Substitutions in a minibinder against a plant D-aminoacyl-tRNA deacylase

The target was D-aminoacyl-tRNA deacylase from flowering plants (Mesangiospermae), an enzyme that removes D-amino acids from mischarged tRNAs. The site combined helices rich in basic residues with neighboring loops and a largely acidic stretch near the C-terminus of the sequence shown.

Target sequence: MRAVVQRVLSASVEVEGRVVSAIGPGLLVLVGVHEADADSDADFICRKVLNMRLFPNENTGKVWDQSVSLRSILTRIVSQFTLYGILKGNKPDFHVAMPPAKAKPFYASLVEKFQRSYSADSVKDGVFGAMMKVSLVNDGPVTMHVDSPSLQVPAQSSNGDDDLLRDGDAGVPTETC

Starting binder, 74 residues: GDPNLDDYEPFFEFDRDENGNITMVDAYFYDDDDNLVYKYVYDAKTGKAYNAKGRELSESLKQQLLRLIREFLQ

The predicted pose of the binder on its target:
């Protein structure tokens, strides 16, 4: 899974001449879903996007100090399969992107994950598979690229992880490399 | 000894009732290598917190968890 994260003063999405979503200061997040992605890839992207420190601390002036979760700032998520575009000469090829029929429910699950992990009111969804006009005012500019690892340990599941946690070897990892 | 949760990357999932009130919080703590190290559950209805094995947290550790949840929700 891939995300391109842009710090914005404003962003909006228009579909068929209608603004379907708008945000003020916050993040615009373009998400590409790989054909091999699983829920653990969604967990990783959600965690990194919500926790990345792209904002200054307004009280101290410290740069790169605050995340959207700490500032309660709106986040806009947009499905963008072209993040998995590969140039064959000058022609883009998208064969590694998750097929639309499978990607649609996967993307809906990702948006739900953001909403449960942050706020339903602070996370705005796009329209999957629609032609969108995305308008933004970049703040900076600031742009981050995040790729999920293929073997990430699941973040939200309690099954299969019951011996890795505080109660197994409190303060000590169960395994050393 | 209780860990210092400030040394880890937090990740929260919130369950809410029909009025938007938090009823449960799943809290996950990651190290710098993205390994899950601690998982806790806070039951907002009872005011109790538990580890992944269902054991109730110490009051000190529960207060660390609640502080981090409040900072996240600001």
């Amino acid at each position: 899974m891939r995300a391109v994260v842009q710090r914005v003063l404003s962003a909006s999405v228009e579909v068929e001449g209608r603004v379907v979503s708008a945000i003020g200061p916050g993040l615009l997040v373009l998400v590409g879903v790989h054909e091999a992605d699983a829920d653990s890839d969604a967990d990783f992207i959600c965690r990194k996007v919500l926790n990345m420190r792209l904002f200054p601390n307004e009280n101290t002036g410290k740069v790169w100090d605050q995340s959207v979760s700490l500032r309660s700032i709106l986040t806009r998520i947009v499905s963008q399969f072209t993040l998995y575009g590969i140039l064959k000469g000058n022609k883009p090829d998208f064969h590694v992107a998750m097929p639309p029929a499978k990607a649609k429910p996967f993307y809906a699950s990702l948006v739900e994950k953001f909403q449960r992990s942050y706020s339903a009111d602070s996370v705005k969804d796009g329209v999957f598979g629609a032609m969108m006009k995305v308008s933004l005012v970049n703040d900076g500019p600031v742009t981050m690229h995040v790729d999920s690892p293929s073997l990430q340990v699941p973040a939200q599941s309690s099954n299969g992880d019951d011996d890795l946690l505080r109660d197994g070897d409190a303060g000590v990892p169960t395994e050393t490399c | 000894g209780d860990p210092n949760l400030d040394d880890y990357e937090p990740f929260f999932e919130f369950d809410r009732d029909e009025n938007g009130n938090i009823t449960m919080v799943d809290a996950y703590f990651y190290d710098d290598d993205d390994n899950l190290v601690y998982k806790y559950v806070y039951d907002a209805k009872t005011g109790k917190a538990y580890n992944a094995k269902g054991r109730e947290l110490s009051e000190s550790l529960k207060q660390q968890l609640l502080r981090l949840i409040r900072e996240f929700l600001q």

All structures and changes in binding here came from computation, and none was measured. Each mutant was built on, and compared with, the best design up to that point, called the template.

1. F12->L/Y30->L replaced two aromatics in the binder's sheet. F12, on the first strand, had only grazed target R116 and S117, while Y30, on the second, had rested against target R47. Introducing the pair gave a steep decline in predicted binding. No reliable pose emerged, so neither substitution could be singled out, and the starting design remained the template.

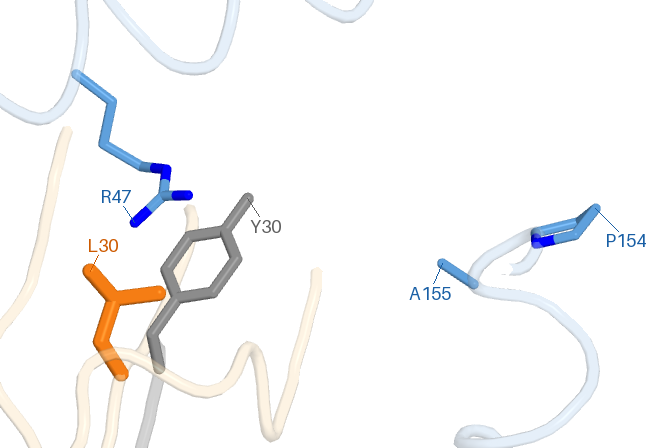
Y30->L near target R47, P154 and A155, with the old side chain gray, the new one orange and target residues blue. Throughout, dashed lines are the polar contacts of just the one model drawn; the text follows the consensus of the predictions, so the two can differ.

2. E9->L/K53->I exchanged two charges for hydrophobic side chains. First-strand E9 had formed salt bridges with target R47 and K48 and a hydrogen bond to target N51, while loop residue K53 had just reached target D162. What the pair did to predicted binding was weaken it. The mutant could not be placed with confidence and was dropped. Removing an acid from beside two basic residues was a plausible cause.

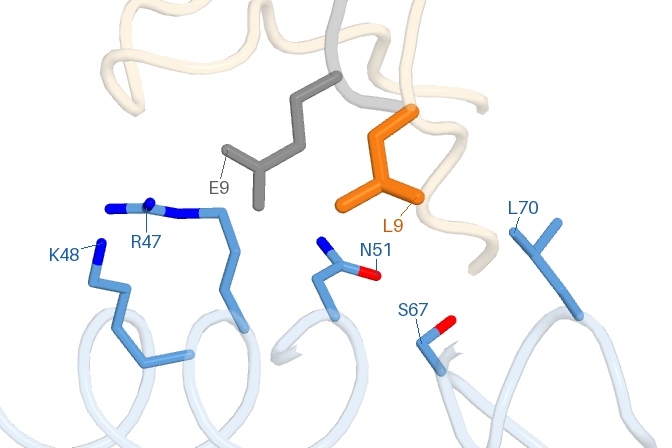
E9->L shown with target R47, K48 and N51.

3. N35->K/L57->V altered two binder loop residues that had made no consistent contact with the target. When introduced, the pair improved predicted binding and was carried forward. The pose shifted, with K35 forming a salt bridge to target D162 and V57 lying against target D169. A lysine made chemical sense beside this acidic stretch, although either substitution could have supplied the gain.

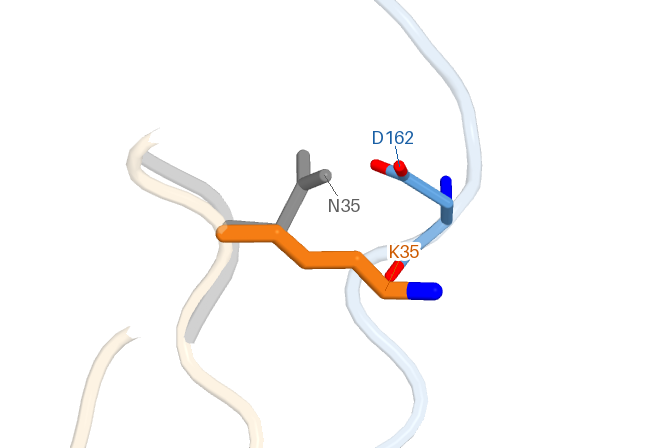
N35->K shown with target D162.

4. F12->P changed a first-strand residue whose backbone, in this template, hydrogen-bonded to target S117. Taken on its own, the substitution appeared to favor binding in the model, and it was kept. Proline preserved that bond, and binder E71 gained contact with target L70, though several other interactions disappeared, including binder E13's salt bridge to target R116. The contacts did not explain the gain; proline may have stiffened the strand in a suitable shape.

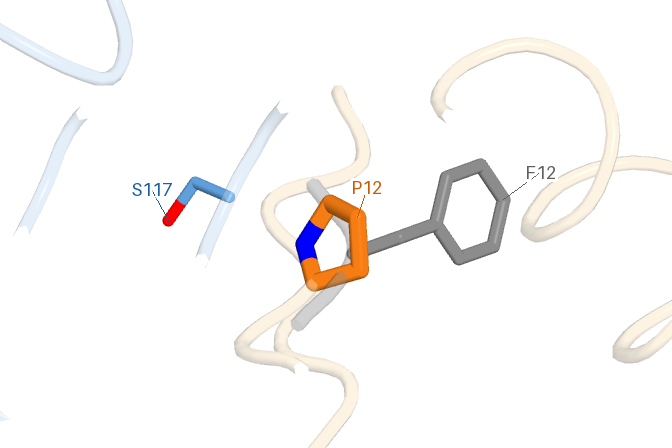
F12->P shown with target S117.

5. F11->L/P12->F shrank one first-strand side chain and restored its neighbor's original identity. F11 had nestled among target D43, C46, R47, K113 and S117, and P12 had made the backbone bond to S117. This binder was predicted to engage the target less tightly than the template and was set aside. F12 kept the backbone bond, but L11 reached only R47. Reduced packing and the loss of the favorable proline probably both contributed.

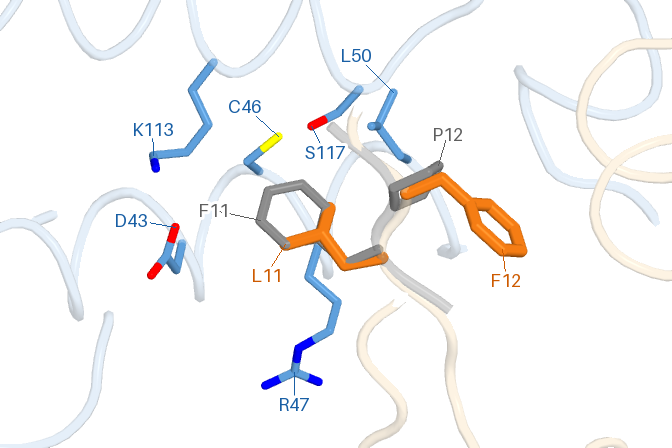
F11->L/P12->F shown with target D43, C46, R47, K113 and S117.

6. L36->V/F72->A trimmed two binder loop residues. L36 had leaned on target L165, and F72 on target L50 and S69. When the pair was modeled, the complex was strongly destabilized, so the template stood. V36 still met L165 and A72 touched target Y118, but the pose moved and binder V37 lost its backbone pairing with target R166. The missing bulk may have helped hold the binder in register.

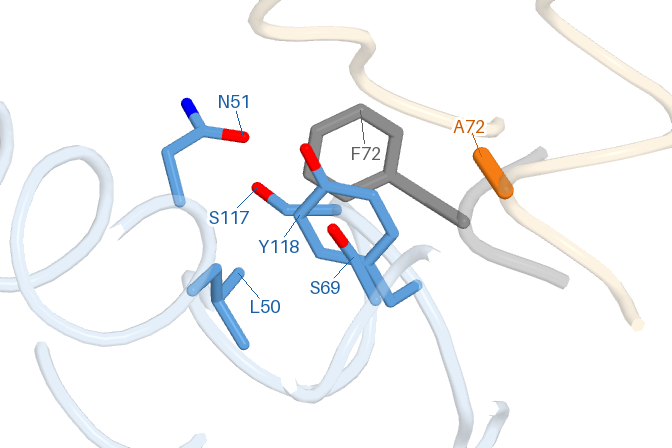
F72->A shown with target L50, S69 and Y118.

7. E13->F/F72->W enlarged a first-strand residue and a loop residue. E13 had formed a salt bridge with target K113 while sitting near the like charge of target D43, and F72 had touched target L50 and S69. Introducing both gave an improvement in predicted binding and a new template. F13 lay against target K113, R116 and S117, while W72 met target L50 and N51 and hydrogen-bonded to the S117 backbone. Phenylalanine plausibly relieved repulsion and covered the hydrocarbon portions of the basic side chains, and tryptophan offered a ring NH as a donor. Their shares of the gain could not be separated.

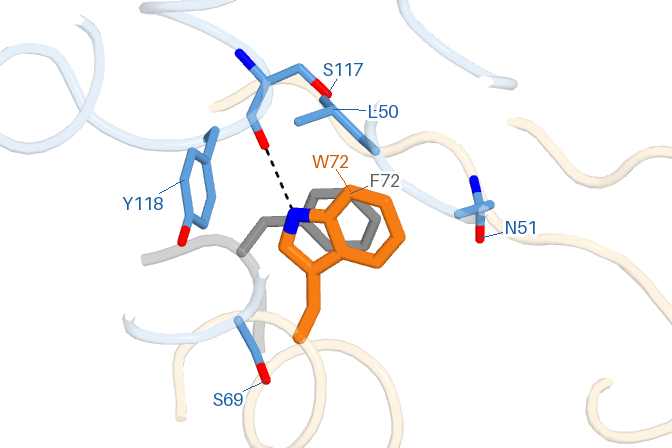
F72->W shown with target L50, N51, S69 and S117.

8. F11->L came alone this time, replacing a ring that had contacted target D43, C46, R47 and S117. What it did to computed binding was weaken it sharply, and it was discarded. L11 held only D43 and R47, and binder W72 lost its contacts with target L50, N51 and S117. That suggested F11 both filled the space between the target helices and helped seat the tryptophan.

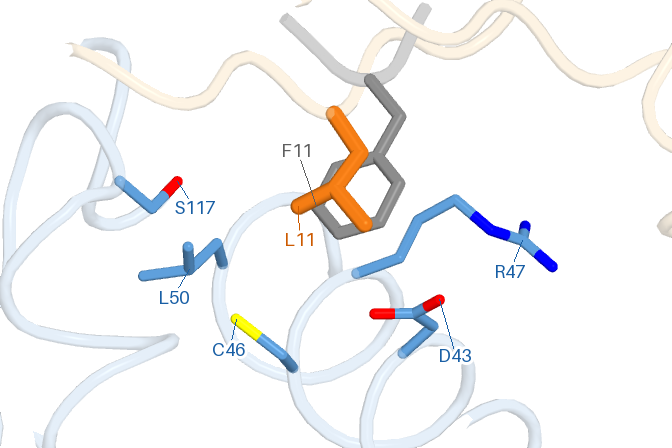
F11->L shown with target D43, C46, R47, L50 and S117.

9. F11->L/W72->F paired the same replacement of the ring between the helices with a smaller aromatic at binder position 72, where tryptophan had engaged target L50, N51 and the S117 backbone. Introduced into the template, the pair severely impaired predicted binding and was not kept. L11 again touched only target D43 and R47, while F72 settled against target L50 and S69. Phenylalanine could not donate the hydrogen bond, so both anchors were probably compromised.

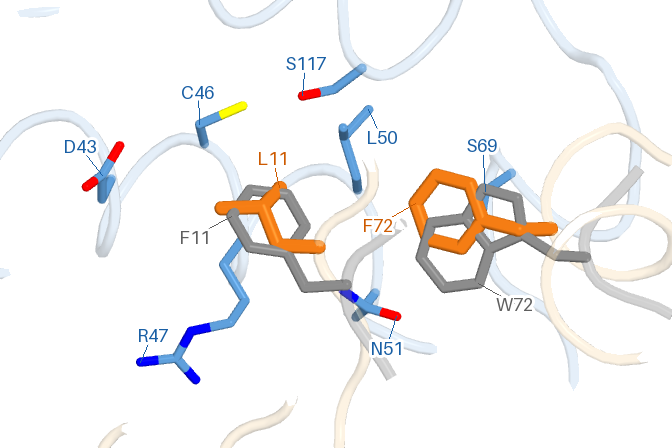
F11->L/W72->F shown with target D43, C46, R47, L50, N51, S69 and S117.

10. F11->L/W72->H again replaced the two binder rings, which had shared contact with target S117, now using a polar aromatic at 72. Taken together, the substitutions appeared to disfavor binding heavily in the model, leaving the template unchanged. H72 touched only target S69. L11 retained target C46 as well as D43 and R47, so keeping C46 was not enough. In every mutant carrying it, L11 failed to pack against S117, suggesting that leucine lacked the ring's reach.

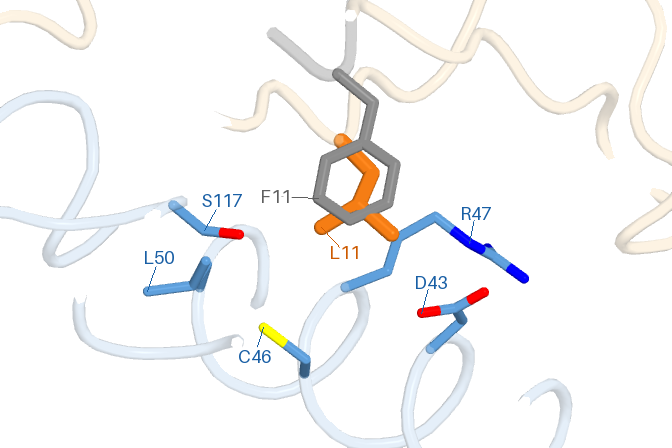
F11->L shown with target D43, C46, R47, L50 and S117.

11. Y30->V/K53->R changed the second-strand tyrosine that had rested on target R47 and the loop lysine that now formed a salt bridge with target D167. The binder bearing both was predicted to engage the target far less tightly than the template and was dropped. There was no trustworthy pose to inspect. Since arginine preserved the charge, and both mutants lacking Y30 fared badly, the tyrosine was the likelier cause, though it was never changed alone.

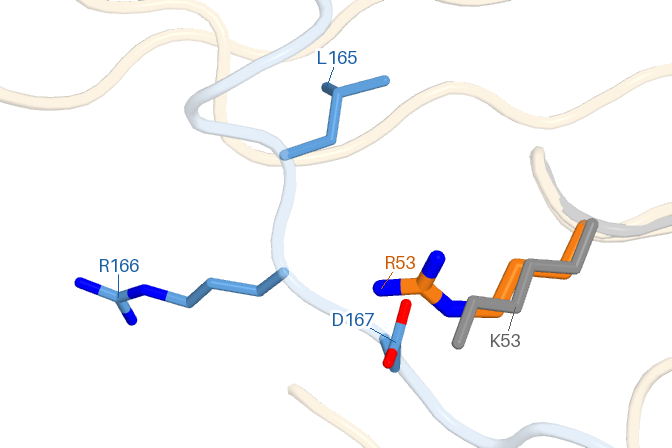
K53->R laid onto the template's pose, with target L165, R166 and D167.

12. K39->R/L73->H involved two marginal contacts: third-strand K39 had brushed target L165, and L73, in the binder's terminal loop, had skimmed target Y118. When the pair was modeled, the complex was stabilized, and this mutant became the template. R39 formed a salt bridge with target D162, and H73 fitted against target R71 and Y118. Binder F11 also regained target K113, and binder N51 hydrogen-bonded to target D169. Arginine's reach and histidine's flat ring may each have helped.

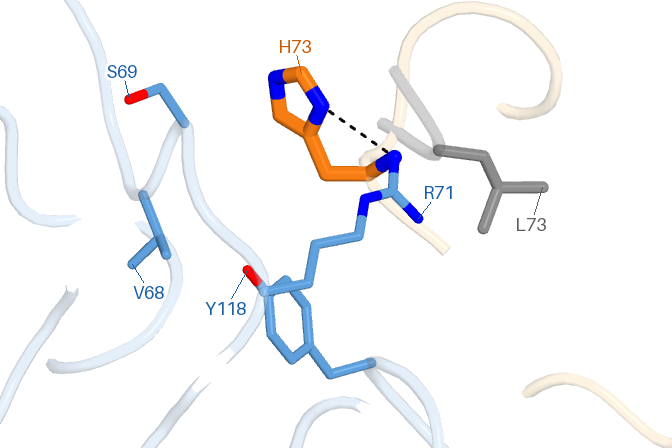
L73->H shown with target V68, S69, R71 and Y118.

13. E9->D/E56->K shortened one binder acid and reversed the charge of another. E9 had bridged target R47 and K48 and touched target N51, whereas loop residue E56 had scarcely met target D169. Introducing them gave a decline in predicted binding, and neither was retained. D9 only grazed R47, K56 stayed marginal, and binder R39 lost its bridge to target D162. Aspartate had the same charge as glutamate but was apparently too short.

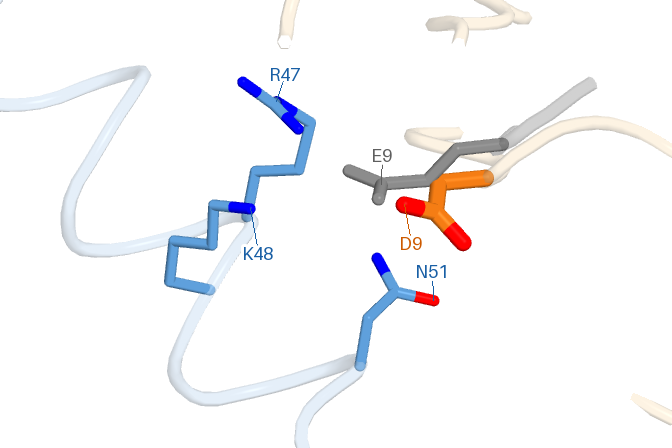
E9->D shown with target R47, K48 and N51.

14. W72->F/H73->L returned two terminal-loop residues to their starting identities. W72 had engaged target L50, N51 and S117, and H73 target R71 and Y118. The reversal weakened predicted binding greatly, so the template stayed. F72 touched only target S69, and L73 made no lasting contact. Tryptophan and histidine together therefore seemed to secure this end of the binder.

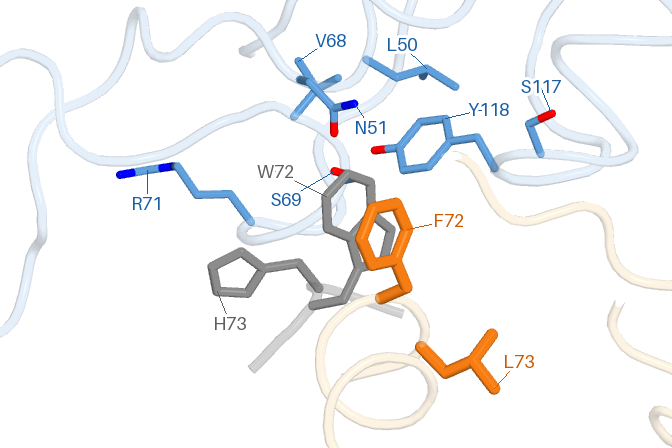
W72->F/H73->L shown with target L50, N51, S69, R71, S117 and Y118.

15. Y38->Q/N51->K altered the binder's third and fourth strands. Y38 had lain on target R166 and G168, and binder N51 had hydrogen-bonded to target D169. When introduced, the pair had essentially no effect on predicted binding, and the template was retained. The pose shifted, Q38 only brushed target L164, K51 found no stable partner, and binder P3, Y8 and L36 lost contacts with the target's C-terminal stretch. The contacts did not explain why so much loss was tolerated.

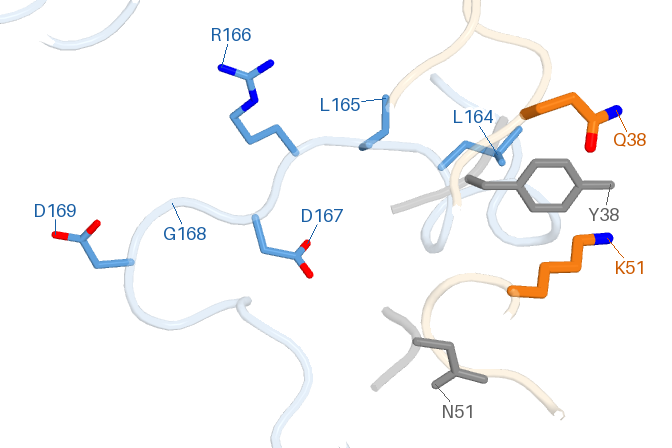
Y38->Q/N51->K shown with target residues L164 through D169.

The best design overall was mutant 12, which carried F12->P/E13->F/N35->K/K39->R/L57->V/F72->W/L73->H. It was predicted to bind far better than the starting design, with a confidently modeled interface.

Final sequence: GDPNLDDYEPFPFFDRDENGNITMVDAYFYDDDDKLVYRYVYDAKTGKAYNAKGREVSESLKQQLLRLIREWHQ

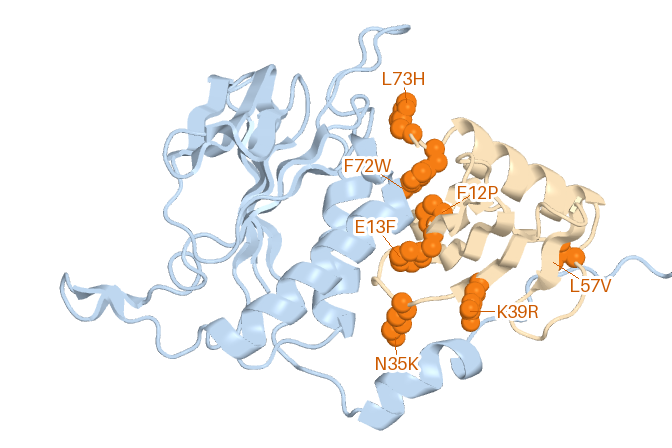
The final complex, with the target pale blue, the binder pale orange and side chains that differ from the start as orange spheres.

The predictions favored a binder whose first strand lay along the target helices, with backbone hydrogen bonds to target N51, R116 and S117. On that strand they preferred glutamate at 9 to reach target R47 and K48, phenylalanine at 11 between the helices, proline at 12 and probably phenylalanine at 13. Only the preferences at 11 and 12 rested on single substitutions. At the binder's far end they favored tryptophan at 72, for bulk and a hydrogen bond, beside histidine at 73.

Along the target's acidic stretch, the favored design placed basic binder residues 35 and 39 near target D162 and preserved the backbone pairing of binder V37 with target R166, while binder positions 38 and 51 looked more forgiving. The changes to avoid, by these predictions, were shrinking the aromatics at binder positions 11, 72 and probably 30, and shortening or neutralizing the acid at 9.